# Shaping a minibinder against an SCP2 domain

The target is an SCP2 domain-containing protein from an unclassified member of the Spirochaetota. Its binding site is built mostly from helices, with contributions from strands and loops, and mixes nonpolar residues with several lysines.

Target sequence: MKFKLLLYILGRKLIKKANSDAEFKKKVSEKNCVVQIKTADNKKGRYYTFSNGTVTSTGGIAQNPAVSLVWKDAKTAFDAMKSGKTMEALQNGSLKLEGDGATALWFAGIAKEAK

The binder is a helical minibinder of 88 residues that meets the target mainly through its second and third helices.

Starting sequence: SRFRRLIRKAESIIRKLDREFKKNVGKKLSRRARRILSSLLDEIERVMEELLRIIREEPGSVSEEERREVRMLLMLSIFFLIAYIFRN

Each candidate is a mutation of the working design, the best design so far, and is compared with it. All structures and changes in binding are computed predictions, not laboratory measurements.

## 1. F80Y

With F80Y, in helix 3, the candidate is expected to bind about as well as the working design. The phenylalanine rests against target T86, while the tyrosine, which adds a hydroxyl to the ring, rests against target M87. One contact seems to substitute for the other, and F80 stays.

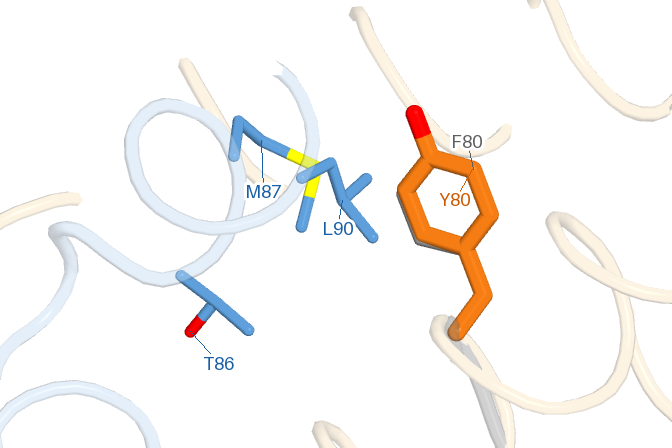
F80Y, with the old side chain in gray, the new one in orange, and target T86, M87 and L90 in blue. Throughout, dashed lines are the polar contacts of just the one model drawn; the text counts only contacts that most of the models share.

## 2. L74A

L74A, also in helix 3, is expected to give a much weaker binder. Leucine lies against target G101 and L105, whereas alanine makes no steady contact. Glycine has no side chain, so the binder probably has to supply the bulk that fills this spot. New contacts from binder M75 and Y84 do not compensate, and L74 is kept.

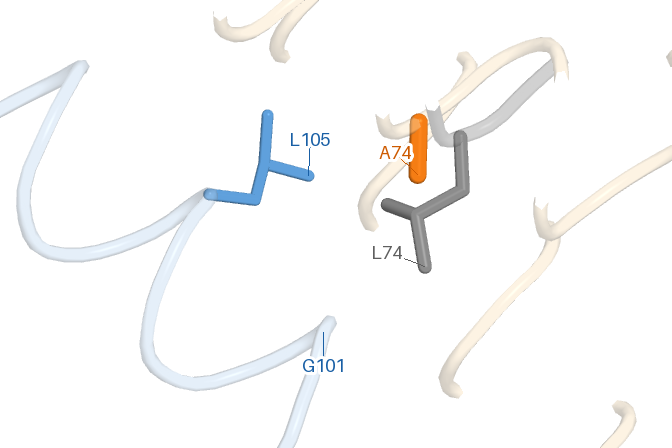
L74A beside target G101 and L105.

## 3. I78W

The candidate carrying I78W in helix 3 is expected to be a far weaker binder. Isoleucine sits among target L69, A104 and L105. Tryptophan gives up target L105, reaches target I37, F107 and A108, and hydrogen bonds to the backbone of target A104.

Nearby, binder F79 loses target L90 and binder I82 loses target L69, although other contacts form. The large ring may be unsettling the fit of its own helix, so touching more residues need not help. I78 remains.

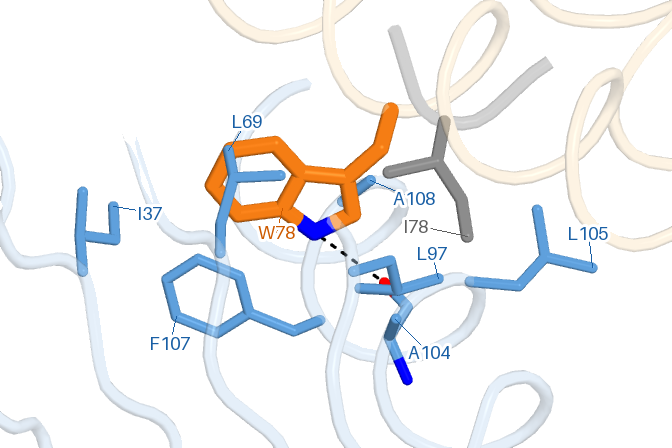
I78W among target I37, L69, A104, L105, F107 and A108.

## 4. L52M

In helix 2, L52M leaves predicted binding essentially unchanged. Leucine touches target A102, and the longer, more flexible methionine touches target L105 as well. Either nonpolar side chain appears adequate for this patch, and the working design keeps L52.

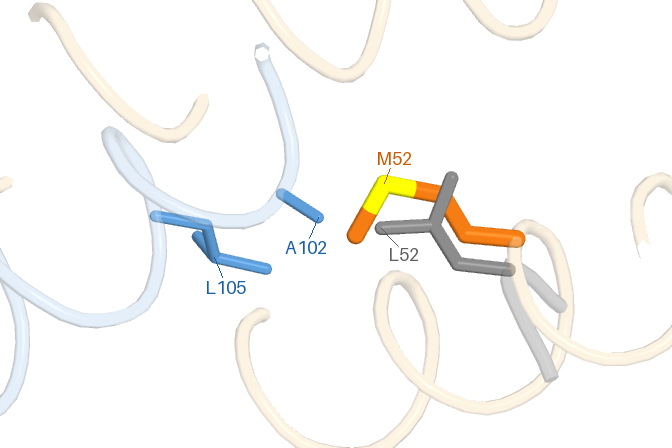
L52M next to target A102 and L105.

## 5. F86Y

F86Y, at the end of helix 3, is expected to make neither a stronger nor a weaker binder. Phenylalanine contacts target L6, L10 and M81, and its backbone hydrogen bonds to target K82. Tyrosine keeps target L6 and M81 and bonds to the backbone of that leucine, but loses the other interactions. Elsewhere, binder M75 gains target L90 while binder I82 loses target L69. The changes plausibly cancel, and F86 stays.

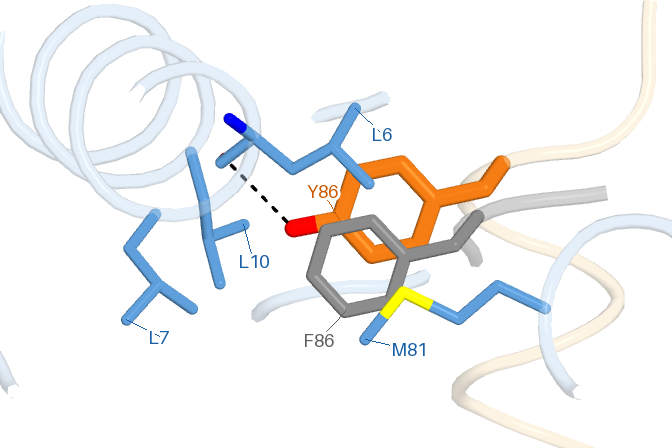
F86Y with target L6, L7, L10 and M81.

## 6. I78Q

A much weaker binder is expected from I78Q in helix 3. Glutamine still touches target A104 and hydrogen bonds to its backbone, but it drops isoleucine's contacts with target L69 and L105. Burying an amide among nonpolar groups strips it of water, a cost the new bond probably cannot repay. Together with I78W, this suggests that the position needs both moderate size and nonpolar character. I78 is retained.

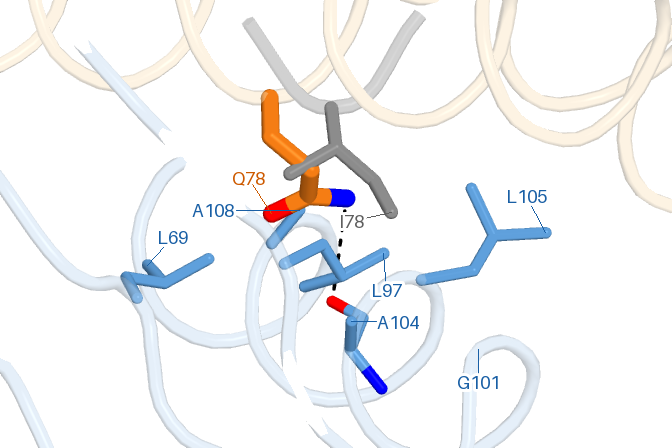
I78Q surrounded by target L69, L97, A104, L105 and A108.

## 7. F86I

With F86I at the end of helix 3, the design is expected to be a weaker binder. Isoleucine holds on to target L6 and M81, losing target L10 and the backbone bond to target K82. Tyrosine loses these too without a penalty, so the losses alone do not explain the result. A broad aromatic ring may cover this surface better than a short, branched chain. The mutation is dropped.

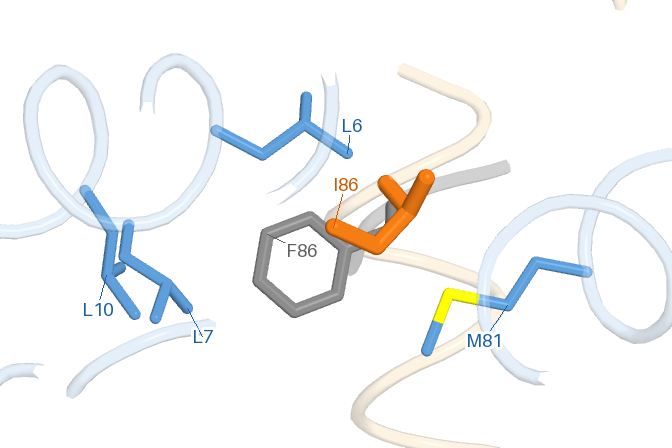
F86I near target L6, L7, L10 and M81.

## 8. L74Y

L74Y, in helix 3, is expected to produce a far weaker binder. Tyrosine keeps leucine's contacts with target G101 and L105 and adds hydrogen bonds to the backbone of target G101 and A102. However, binder L52 loses touch with target A102, possibly because the ring crowds it away. With alanine apparently too small and tyrosine too large or too polar, leucine stays.

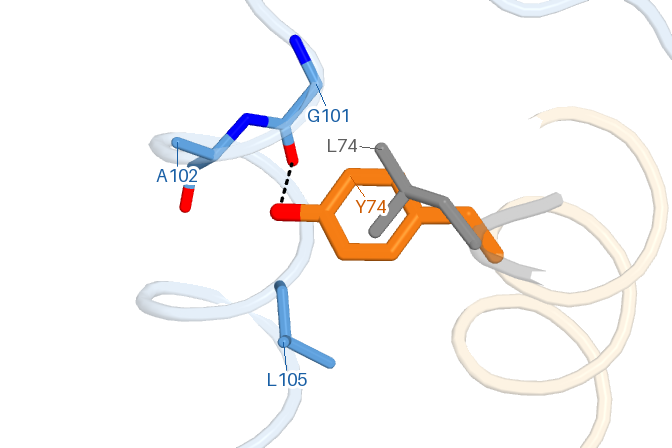
L74Y alongside target G101, A102 and L105.

## 9. F86W

Predicted binding holds about level with F86W, at the end of helix 3. Tryptophan keeps target L6 and M81, trading target L10 and the bond to target K82 for target F3 and A77. Among the shifts elsewhere, binder K22 forms a salt bridge with target E88, while binder D18 brings a like charge near that glutamate. The result supports the inference that position 86 prefers an aromatic ring of any of these sizes. F86 is kept.

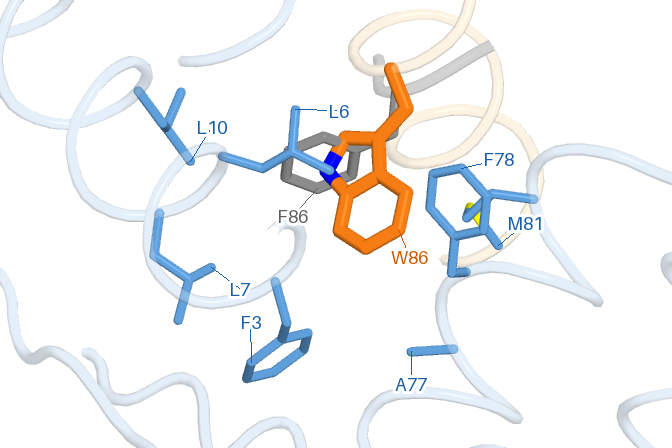
F86W amid target F3, L6, L10, A77 and M81.

## 10. Y84F

The Y84F candidate, altered in helix 3, is expected to be a binder of similar strength. Tyrosine lies along target K112 and K115, and phenylalanine keeps only the first of these, while binder M75 picks up target L90. The hydroxyl seems to contribute little overall. Removing it brings no clear gain, so Y84 remains.

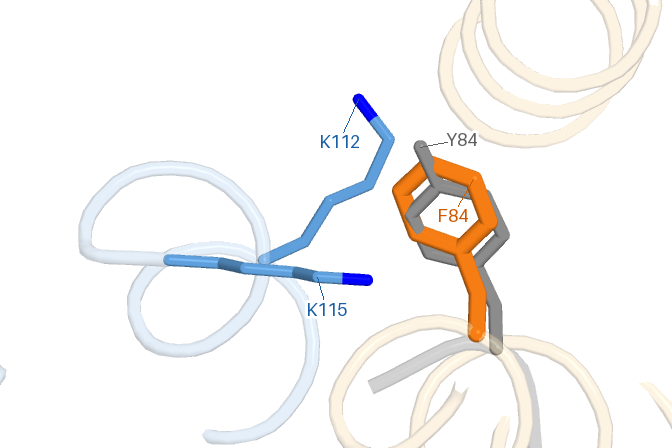
Y84F beside target K112 and K115.

## 11. L41N

L41N, in helix 2, is expected to yield a weaker binder. Both leucine and asparagine touch target K112, so the contacts alone do not explain the drop. Lysine carries its charge at the end of a hydrocarbon stem, and leucine is probably a better partner for that stem than a polar amide is. The working design keeps L41.

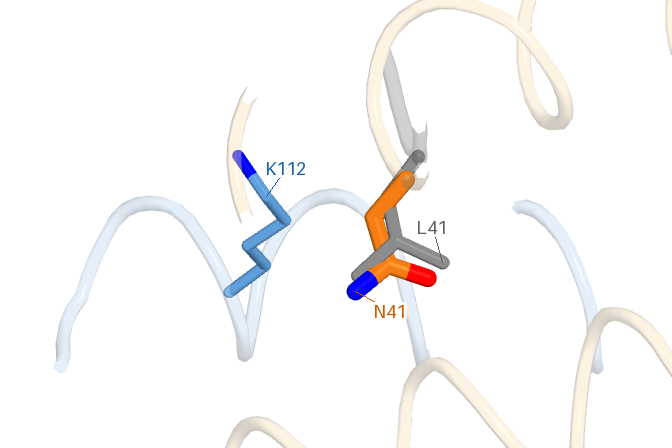
L41N next to target K112.

## 12. I85V

With I85V, late in helix 3, the candidate is expected to be a stronger binder. Valine is branched like isoleucine but one carbon smaller, and it preserves the contacts with target A111 and K112. Its backbone now hydrogen bonds to target K115, and binder I82 gains target A108. The smaller side chain may let this end of the helix settle closer to the target. I85V joins the working design.

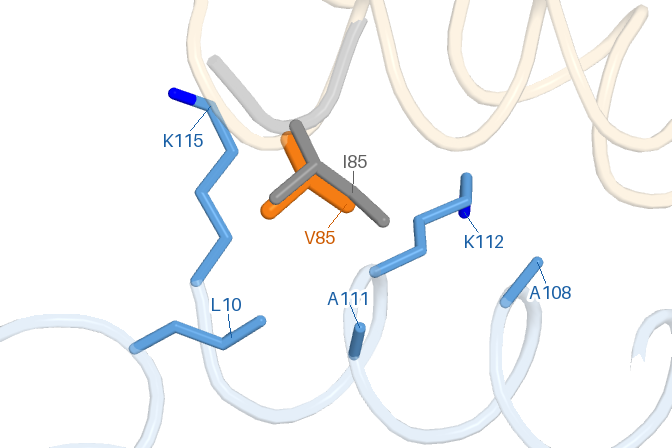
I85V with target L10, A108, A111, K112 and K115.

## 13. N88D

N88D, at the binder's C terminus, makes no appreciable difference to expected binding. Asparagine only grazes target K82, and aspartate finds no lasting partner despite its negative charge. This terminal loop residue may be too exposed or mobile to hold a salt bridge. N88 stays.

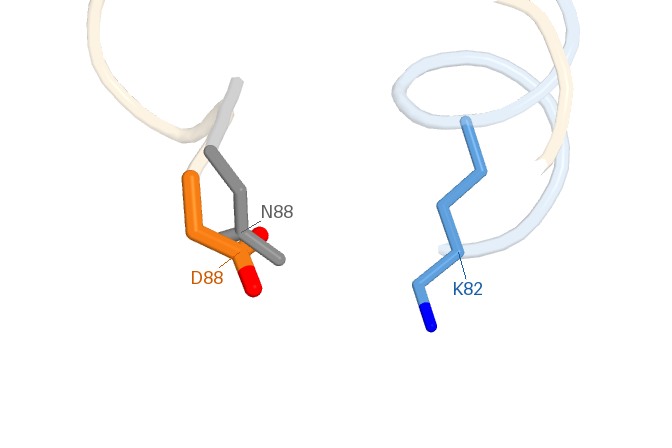
N88D and target K82.

## 14. L81W

In helix 3, L81W is expected to give a much weaker binder. Leucine sits against target A108 and K112, and tryptophan adds target G109. Some contacts appear elsewhere, but the neighboring binder residue I82 loses both target L69 and A108. The bulky ring plausibly acts as a wedge where small target residues otherwise let the helices approach closely. L81 is retained.

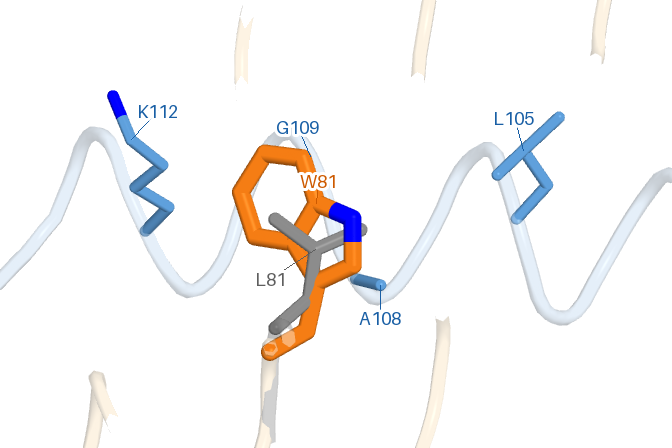
L81W near target L105, A108, G109 and K112.

## 15. E49D

An equally strong binder, or nearly so, is expected from E49D in helix 2. Glutamate and the shorter aspartate both just brush target L105. With the charge conserved and the contact marginal, the target probably senses little difference. E49 remains.

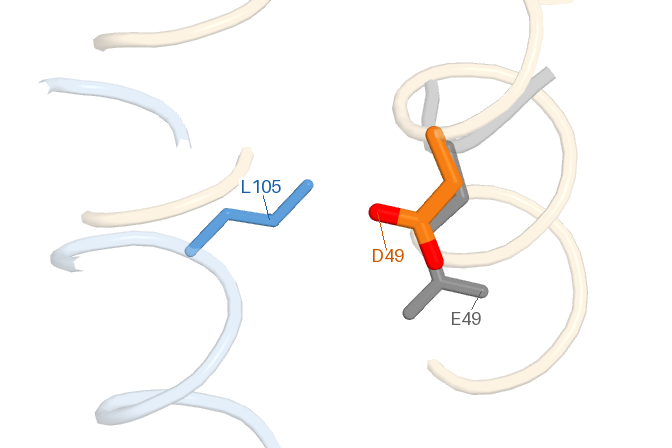
E49D alongside target L105.

## 16. F79V

F79V, in helix 3, is expected to make a stronger binder. Phenylalanine contacts target W71, T86, A89, L90 and L95. Valine keeps target W71, T86 and L90 and exchanges the rest for target A80.

The wider interface shifts too. Binder M48 replaces binder E45 against target L105, and binder K22 forms a salt bridge with target E88, although the like charge of binder D18 comes close. Binder M75 loses target K96, and binder I82 loses target L69. The same salt bridge appears with F86W without a net gain, so a better seating of the helices around the compact valine may matter more. F79V is carried forward.

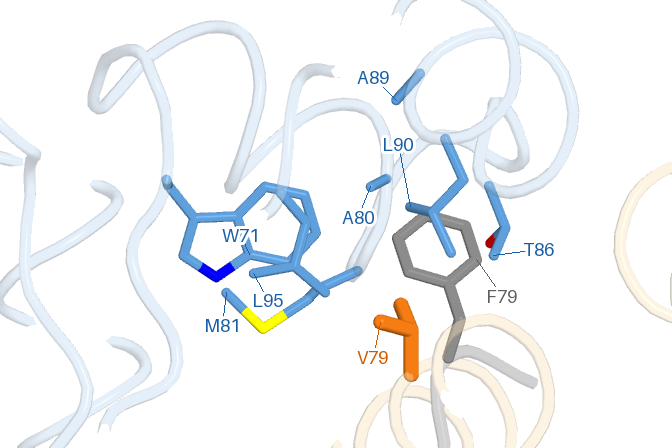
F79V among target W71, A80, T86, A89, L90 and L95.

## The final design

The best design overall is I85V/F79V, which is expected to be a much stronger binder than the starting design. Its interface is predicted with confidence.

Final sequence: SRFRRLIRKAESIIRKLDREFKKNVGKKLSRRARRILSSLLDEIERVMEELLRIIREEPGSVSEEERREVRMLLMLSIVFLIAYVFRN

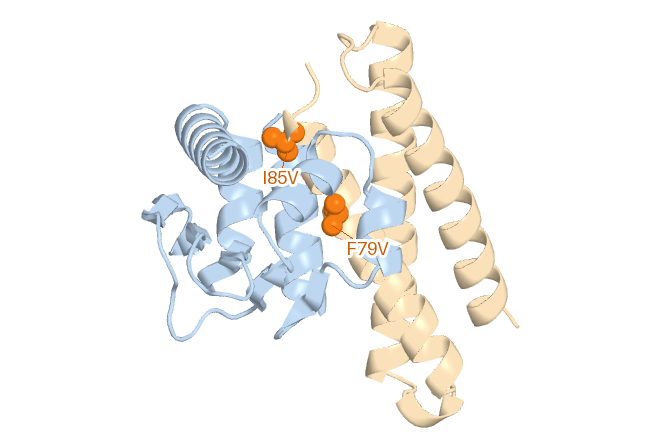
The whole final complex, with the target in pale blue, the binder in pale orange and the side chains changed by I85V/F79V as orange spheres.

## What this target wants from a binder

The predictions favor a closely fitted, nonpolar face on helix 3. At its center are medium-sized aliphatic side chains: binder L74 over target G101 and L105, binder I78 against target L69, A104 and L105, and binder L81 against target A108 and K112. Valine is favored over the larger starting residues at binder positions 79 and 85. Position 86, facing target L6 and M81, does about equally well with phenylalanine, tyrosine or tryptophan.

Helix 2 supports this face. Binder L41 lies along target K112, which also receives a hydrogen bond from binder S38 and a salt bridge from binder D42, though neither polar interaction is tested by mutation. Binder positions 49, 52, 80, 84 and 88 tolerate the conservative changes tried.

The predictions argue against large rings at binder positions 74, 78 and 81, alanine at 74, polar amides at 41 and 78, and isoleucine in place of the ring at 86. They favor matching size and nonpolar character first, since new hydrogen bonds at 74 and 78 do not rescue the side chains that make them.